Our target is a LuxR-type helix-turn-helix protein from the Alcaligenaceae, or possibly just one domain of it. The site is a surface of helices and neighbouring loops, and the binder facing it is a nanobody, numbered sequentially along its chain rather than by an antibody scheme. Every structure and every change in binding here comes from computer prediction, not from measurement.

Here is the target: MPEQTSLELIRKTSNSPLTSRQTQCLYWASIGKTSREMGQILTISESTANYHVREACTKLGVHSRQAGIVKAMSAGYLPHYNSKITD

And here is the starting nanobody, our first lead: QVQLQESGGGLVQAGGSLRLSCKASGIILSRYITTWYRQAPGKERELVALINTKGLAYTVDSVKGRFTISRDNVQNTVYLEMNNLKPEDTAVYYCNADSDKLRVEYWGQGTQVTVSS

Modelled complex:
């Protein structure tokens, strides 16, 4: 009996409620980018970047950008940070 | 029909180099943010690098100085040059093309990179 368990399990371990753009906005914000700078990186307006952050925070049940970043990081939704120590 | 095709993965020893390609058909990549993501088994997919519609490249700190993203508009292909590879770079690498303006997102099928120590 062929099982799709491995493939489905891998896709299911990506349980983020965030869109790719919401994830990217929170990531760039987490390393100190302003919404204007996020707009330059993602070629969107500053107001669109703010919108994505706000919607991400709503999905995470928090009411501030910093809380959104912390919640997304602790849940594993953002790329891992590298320390400045390593290569 | 839109397709993103990754290629160039494989097995390489630590310290080695690979160049991944993401060739697009059905869209013009320079009109999209093109992003490389990677996913190791049992881990969440993570951003590695992106190149925006203006051709500016950004990389995450964990690969900064080792990986370079670029775009060839004639070949409609985005590349990820990976140098000084480490076992922790082992993952499936995915190409993503995304446009907020067009409100569409496309994913490739992925290419495996395995770095042995």
């Amino acid at each position: 009996m062929p099982e799709q368990t491995s493939l489905e399990l891998i896709r299911k371990t990506s349980n983020s409620p965030l869109t790719s753009r919401q994830t990217q906005c929170l990531y760039w914000a987490s390393i100190g980018k302003t919404s204007r700078e996020m707009g330059q990186i993602l070629t969107i307006s500053e107001s669109t970047a703010n919108y994505h952050v706000r919607e991400a925070c709503t999905k995470l049940g928090v009411h501030s950008r910093q809380a959104g970043i912390v919640k997304a990081m602790s849940a594993g939704y953002l790329p891992h940070y590298n320390s400045k120590i390593t290569d | 029909q839109v397709q993103l095709q990754e290629s160039g993965g494989g097995l390489v020893q630590a310290g080695g180099s690979l160049r991944l390609s993401c060739k697009a058909s059905g869209i013009i990549l320079s009109r999209y943010i093109t992003t490389w993501y990677r996913q190791a088994p049992g881990k969440e997919r993570e951003l590695v690098a992106l190149i925006n519609t203006k051709g500016l490249a950004y990389t995450v700190d964990s690969v900064k100085g080792r990986f370079t993203i670029s775009r060839d508009n004639v070949q409609n292909t985005v590349y990820l040059e990976m140098n000084n590879l480490k076992p922790e770079d082992t993952a499936v690498y995915y190409c993503n093309a995304d446009s907020d303006k067009l409100r569409v997102e496309y994913w490739g099928q992925g290419t495996q990179v395995t770095v042995s120590s």

Mutations are always in the nanobody, and the residues it touches belong to the target.

## Round 1

We begin with L50→V, N52→L and D100→Y. In CDR2, L50 rests on W28 and I41, while N52 touches T43 and hydrogen-bonds to the backbone of Q40 and I41. In CDR3, D100 makes a salt bridge with R21, hydrogen-bonds to H52 and touches I44.

The set is predicted to diminish binding. No reliable complex emerges, so we have no new contacts to inspect. Leucine cannot make asparagine's side-chain hydrogen bonds and tyrosine lacks the charge, so either could contribute.

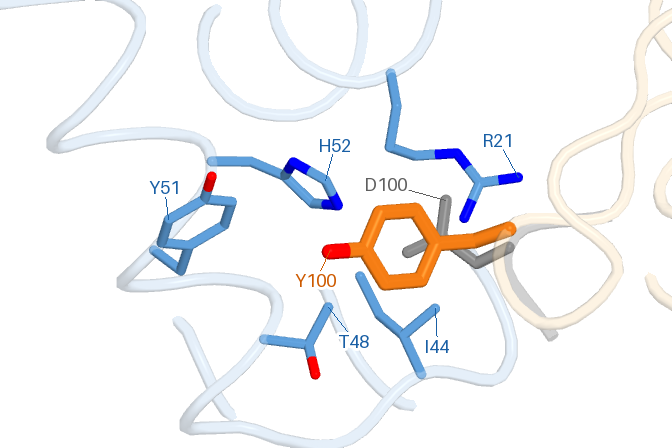
D100→Y is overlaid on the lead's pose near target R21, I44 and H52, with the old side chain gray, the new one orange and the target's residues blue. Dashes in these pictures mark polar contacts in a single prediction; the discussion ignores those that don't recur across predictions.

## Round 2

Next come L50→R, Y58→R and D98→Y. L50 and Y58, both in CDR2, share the target's W28 and I41, and D98 in CDR3 pairs with R21.

This variant comes out far behind in the prediction, without a convincing placement. We have put positive charges on a hydrophobic patch and removed a salt bridge, and both are plausible costs.

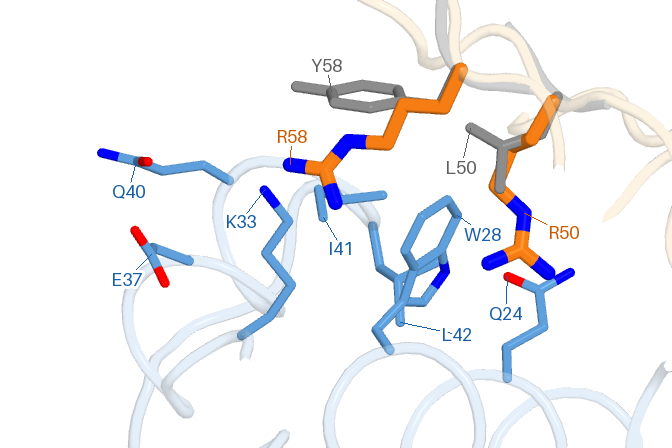
L50→R and Y58→R are overlaid on the lead's pose beside target W28 and I41.

## Round 3

Now take L50→K, at the W28 and I41 patch, with D100→E, which lengthens the acid facing R21 and H52.

Affinity is expected to fall sharply, and the binding arrangement is uncertain. Glutamate keeps the charge, so suspicion falls more on lysine, whose charged tip is costly to bury.

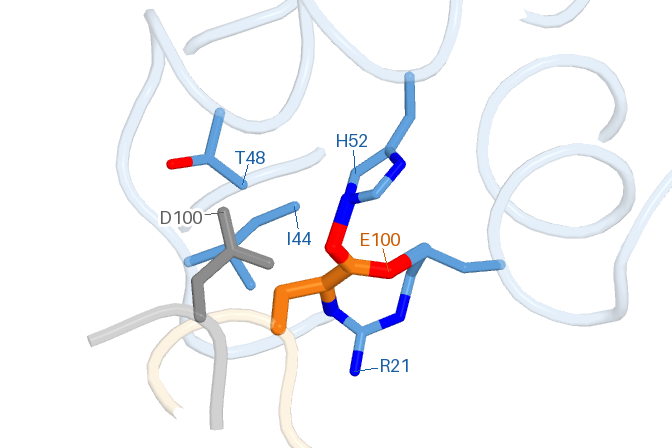
D100→E is shown with target R21, I44, T48 and H52.

## Round 4

We try I33→K, L50→P and D100→F. I33, in CDR1, leans on L42, L50 covers W28 and I41, and D100 engages R21 and H52.

Together they are predicted to diminish binding greatly, leaving no trustworthy pose. Lysine is a poor partner for leucine, proline may distort the strand, and phenylalanine cannot form a salt bridge.

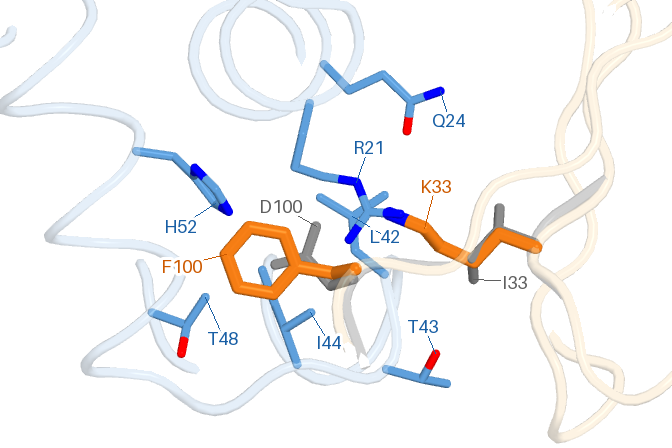
D100→F and I33→K are overlaid on the lead's pose near target R21, L42 and H52.

## Round 5

The mutations are T35→S, Y58→F and E105→K. T35 in CDR1 hydrogen-bonds to Q24, Y58 lies against W28 and I41, and E105 in CDR3 hydrogen-bonds to S20.

The trio lands far behind in the prediction and finds no settled position. The first two changes are chemically mild, so the charge reversal, near the target's S20 and positive R21, is the likelier problem.

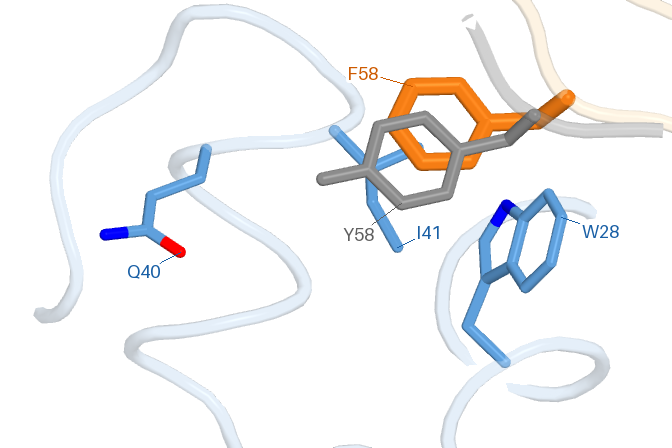
Y58→F is shown beside target W28, Q40 and I41.

## Round 6

Here T35→D changes a partner of Q24, and D98→Q changes a partner of R21.

The pair is expected to reduce affinity severely, with no dependable complex. Glutamine gives up the ionic attraction to R21, and aspartate may be awkward to bury beside Q24.

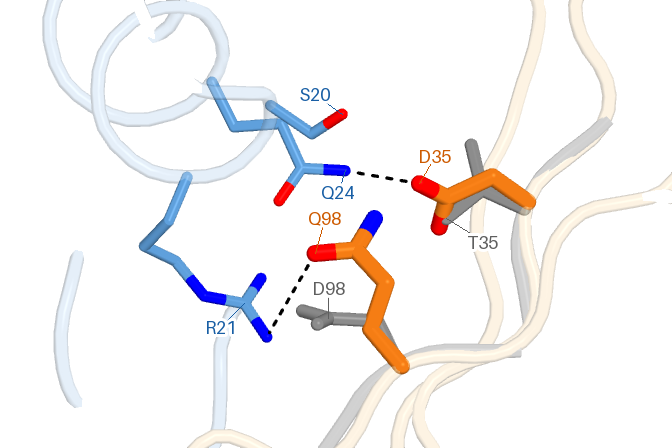
D98→Q and T35→D are shown with target S20, R21 and Q24.

## Round 7

We stay in CDR3 for S99→D and D100→E. S99 only grazes R21, whereas D100 contacts R21, I44 and H52.

This is predicted to boost binding, and it becomes the current lead. The pose shifts. E100 keeps the salt bridge and the bond to H52, still touches I44 and now reaches T48, while framework L47 gains contact with W28. D99 remains marginal, so glutamate's extra reach is the more tempting explanation. It also points back to lysine as the trouble in round 3.

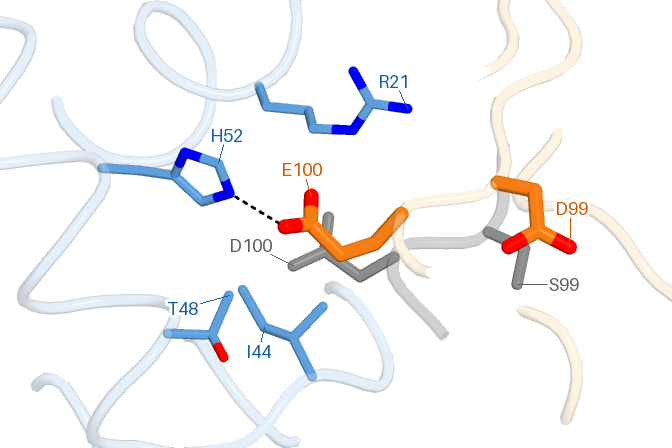
D100→E and S99→D are shown with target R21, I44, T48 and H52.

## Round 8

On that background we make Y58→D, N96→D and V104→L. Y58 sits on W28 and I41, and the other two, in CDR3, have no consistent target contact.

Predicted binding drops steeply, and no clear pose survives. Replacing an aromatic ring with a small acid probably leaves the hydrophobic patch poorly covered, though the other changes could disturb the loop.

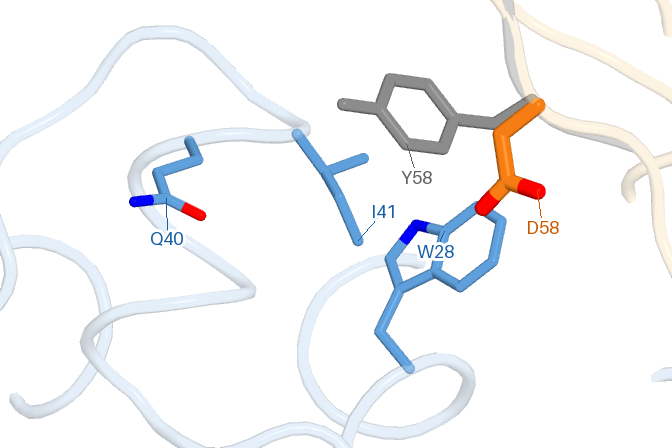
Y58→D is overlaid on the lead's pose beside target W28, Q40 and I41.

## Round 9

Consider I33→K, D99→E and E100→V. I33 touches L42, D99 brushes R21, and E100 spans R21, I44, T48 and H52.

The combination is expected to reduce affinity heavily, and its placement is unreliable. Valine can supply neither of E100's polar interactions, and lysine again faces a hydrophobic neighbour.

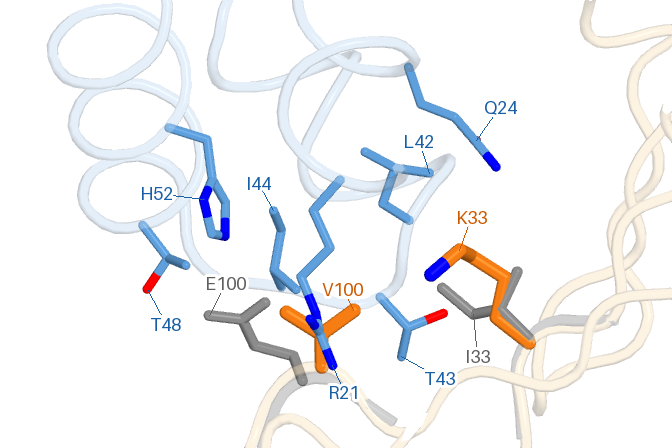
E100→V and I33→K are overlaid on the lead's pose near target R21, L42 and H52.

## Round 10

This round brings I33→L, T53→I and Y58→F. I33 meets L42, T53 in CDR2 hydrogen-bonds to T43 in the current lead, and Y58 meets W28 and I41.

The variant comes out ahead in the prediction, so we carry all three forward. The pose shifts, with L33 still on L42 and F58 still on W28 and I41. I53 trades the hydrogen bond for packing against T43. A better hydrophobic fit along this edge may be the reason, but we cannot credit any single mutation.

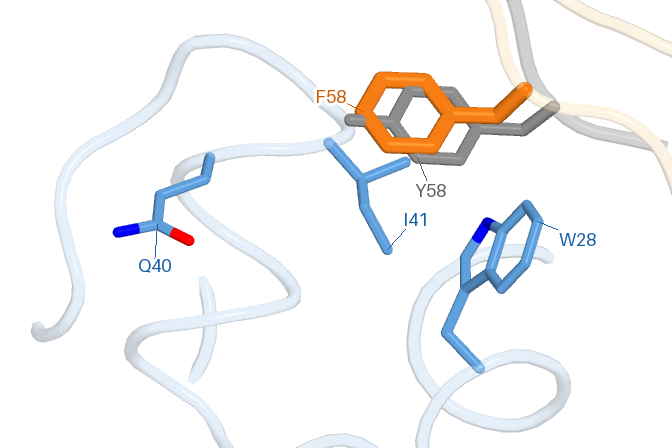
Y58→F is shown against target W28, Q40 and I41.

## Round 11

We turn to K54→R, D98→R and E100→M. K54, in CDR2, makes no regular contact, while D98 and E100 both form salt bridges with R21.

A large loss of affinity is predicted, with no credible complex. Both acids are gone and an arginine now faces an arginine, which probably turns attraction into repulsion.

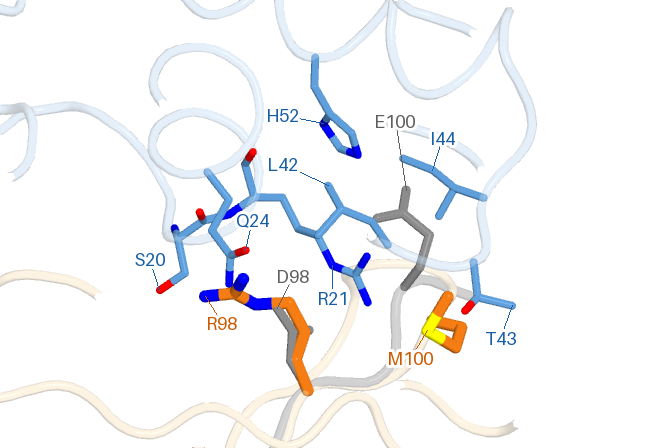
E100→M and D98→R are overlaid on the lead's pose near target R21, I44 and H52.

## Round 12

Now we have L33→M, L50→I and F58→Y. L33 contacts L42, and L50 and F58 each contact W28 and I41.

These modest substitutions finish far behind in the prediction. M33 keeps L42 and adds R21, and Y58 keeps its partners, but I50 holds W28 and loses I41. Branching close to the backbone may deny isoleucine the reach of leucine, though that hardly explains so large a drop by itself.

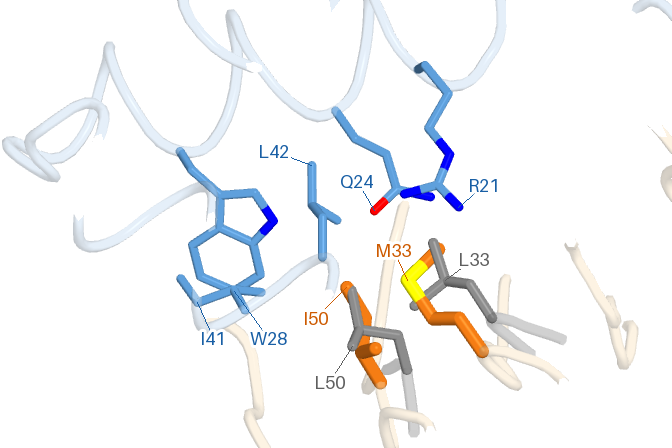
L50→I and L33→M are shown with target R21, W28, I41 and L42.

## Round 13

The next set is L50→I, N52→K and D99→Q. L50 bridges W28 and I41, N52 bonds to the backbone of Q40 and I41, and D99 skims R21.

It is predicted to diminish binding markedly, and the pose is unresolved. Isoleucine is a repeat suspect, and lysine is probably too long to copy asparagine's close hydrogen bonds.

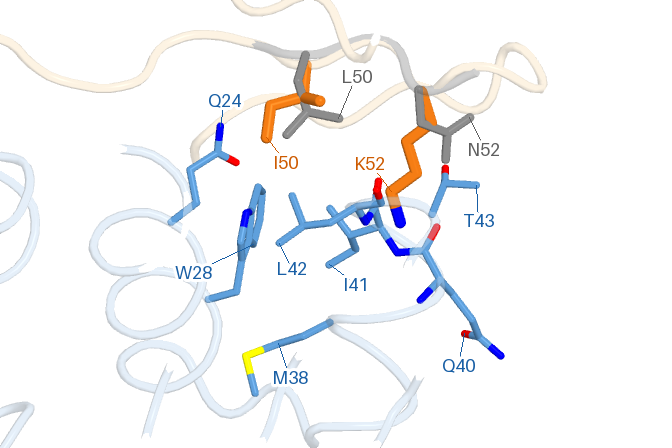
N52→K and L50→I are overlaid on the lead's pose near target W28, Q40 and I41.

## Round 14

N52→G, F58→L and E100→D each shrink a side chain. These residues meet, respectively, the Q40 and I41 backbone, the W28 and I41 patch, and the region around R21 and H52.

Expected affinity is much lower, and no firm pose appears. The starting design accommodates D100, so losing the amide at 52 or the ring at 58 may matter more.

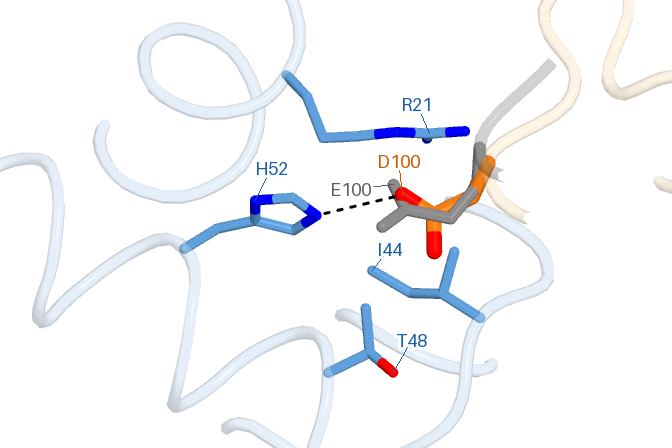
E100→D is shown with target R21, I44, T48 and H52.

## Round 15

We make L56→D in CDR2, with D99→S and R103→N in CDR3. Neither L56 nor R103 touches the target consistently, and D99 scarcely meets R21.

The changes are expected to enhance affinity, giving us a new current lead. The restored S99 hydrogen-bonds to R21 through its backbone, N103 also bonds to R21, and E100 now packs against it. D56 makes no steady contact. Removing a positive charge near R21 may let the loop close around it.

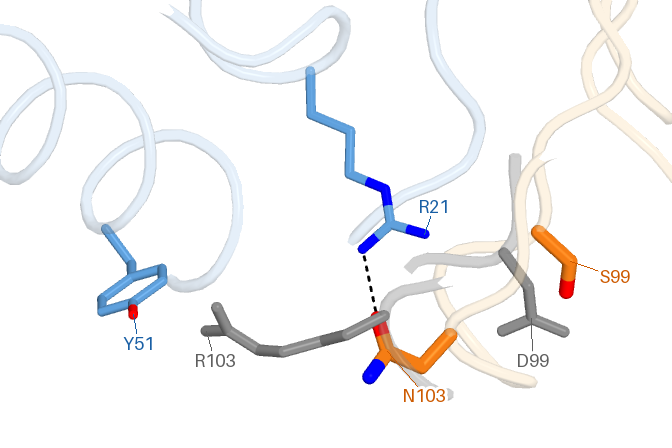
D99→S and R103→N are shown with target R21 and Y51.

## Round 16

Here are F58→H, on the W28 and I41 patch, and N103→W, at a hydrogen-bond partner of R21.

This pair falls behind in the prediction. H58 keeps both neighbours, but W103 has no stable contact, and framework E44 loses touch with Y77. The missing bond to R21 is a plausible cause, as is a more polar ring on the patch.

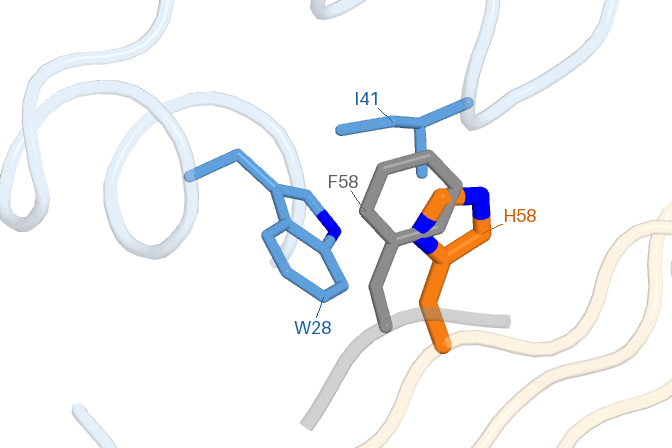
F58→H is shown against target W28 and I41.

## Round 17

We swap hydrophobic shapes with L33→I, L50→V and I53→L. The old residues rest on L42, on W28 and I41, and on T43, respectively.

The result is expected to reduce affinity. In a shifted pose, I33 keeps L42, L53 keeps T43 and adds a backbone hydrogen bond to it, and L47 gains Q24. However, V50 loses I41, N52 loses its bond to I41, E100 packs less against H52, and E44 leaves Y77. As in round 12, early branching at 50 may loosen the hold on I41.

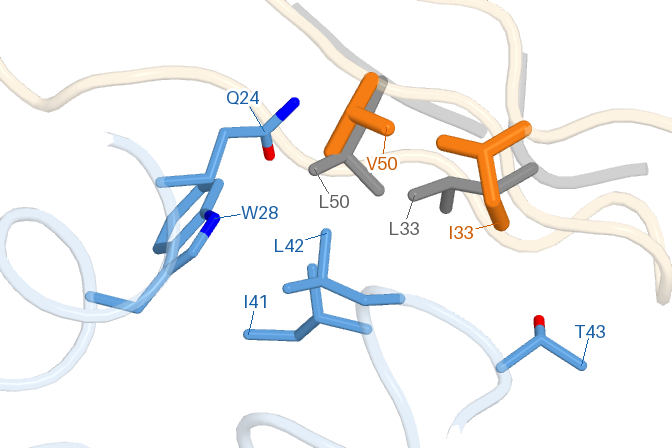
L50→V and L33→I are shown with target W28, I41 and L42.

## Round 18

Take S99→Y and E100→Y. S99 bonds to R21 through its backbone, and E100 engages R21, I44, T48 and H52.

The two tyrosines are predicted to diminish binding substantially. Y99 has no lasting contact, Y100 retains only I44, and the distant E44 loses its hydrogen bond to S14 and its contact with Y77. Neutral, bulky rings seem unable to replace the polar network around R21.

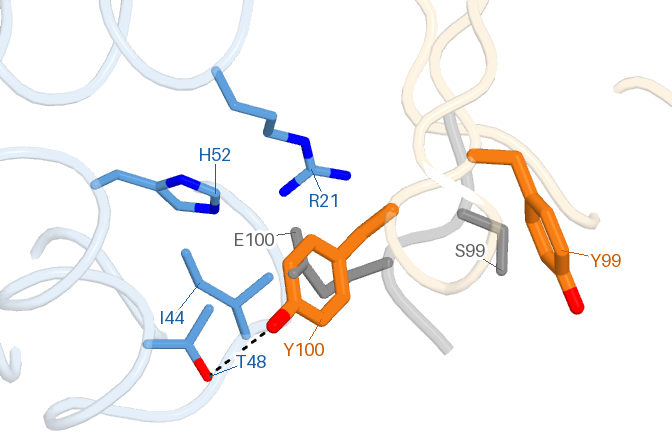
E100→Y and S99→Y are shown with target R21, I44, T48 and H52.

## What this target wants

The best design is the lead from round 15, carrying I33→L, T53→I, L56→D, Y58→F, D100→E and R103→N. It comes out far ahead of the start in the prediction, although its modelled interface is only moderately confident.

Its sequence is: QVQLQESGGGLVQAGGSLRLSCKASGIILSRYLTTWYRQAPGKERELVALINIKGDAFTVDSVKGRFTISRDNVQNTVYLEMNNLKPEDTAVYYCNADSEKLNVEYWGQGTQVTVSS

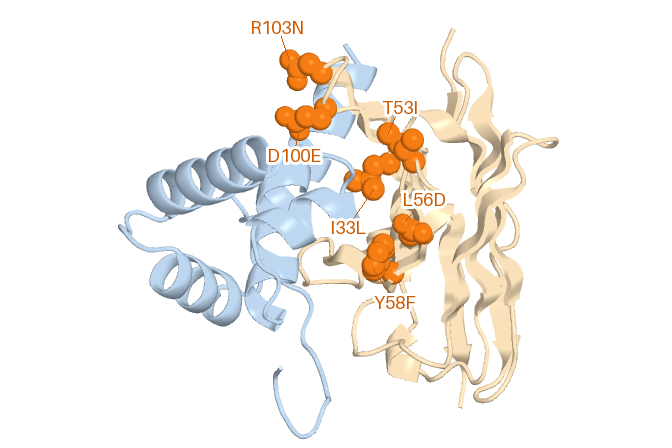
The final complex shows the target in pale blue and the nanobody in pale orange, with side chains that differ from the start as orange spheres.

Remember that mutations always came in groups, so these preferences are inferences. Around the target's R21, the predictions favor acids and small polar residues in CDR3: D98 and E100 for salt bridges, S99 and N103 for hydrogen bonds. Glutamate at 100 also reaches I44, T48 and H52.

On the target's W28 and I41, they favor leucine at 50 and an aromatic ring at 58, with phenylalanine in the best design. Nearby, the nanobody's L33 covers L42, I53 covers T43, and N52 bonds to the backbone of Q40 and I41.

Supporting hydrogen bonds run from the nanobody's T35 and Y37 to Q24, from E105 to S20, and from E44 to S14 and N15. Framework L47 and V60 add packing on Y27. Of these, only T35 and E105 were ever mutated.

The predictions argue against charges at 33, 50 or 58, against replacing N52, and against removing the acids at 98 or 100. Above all, be careful at 50, where even isoleucine and valine appear only in variants predicted to bind less well.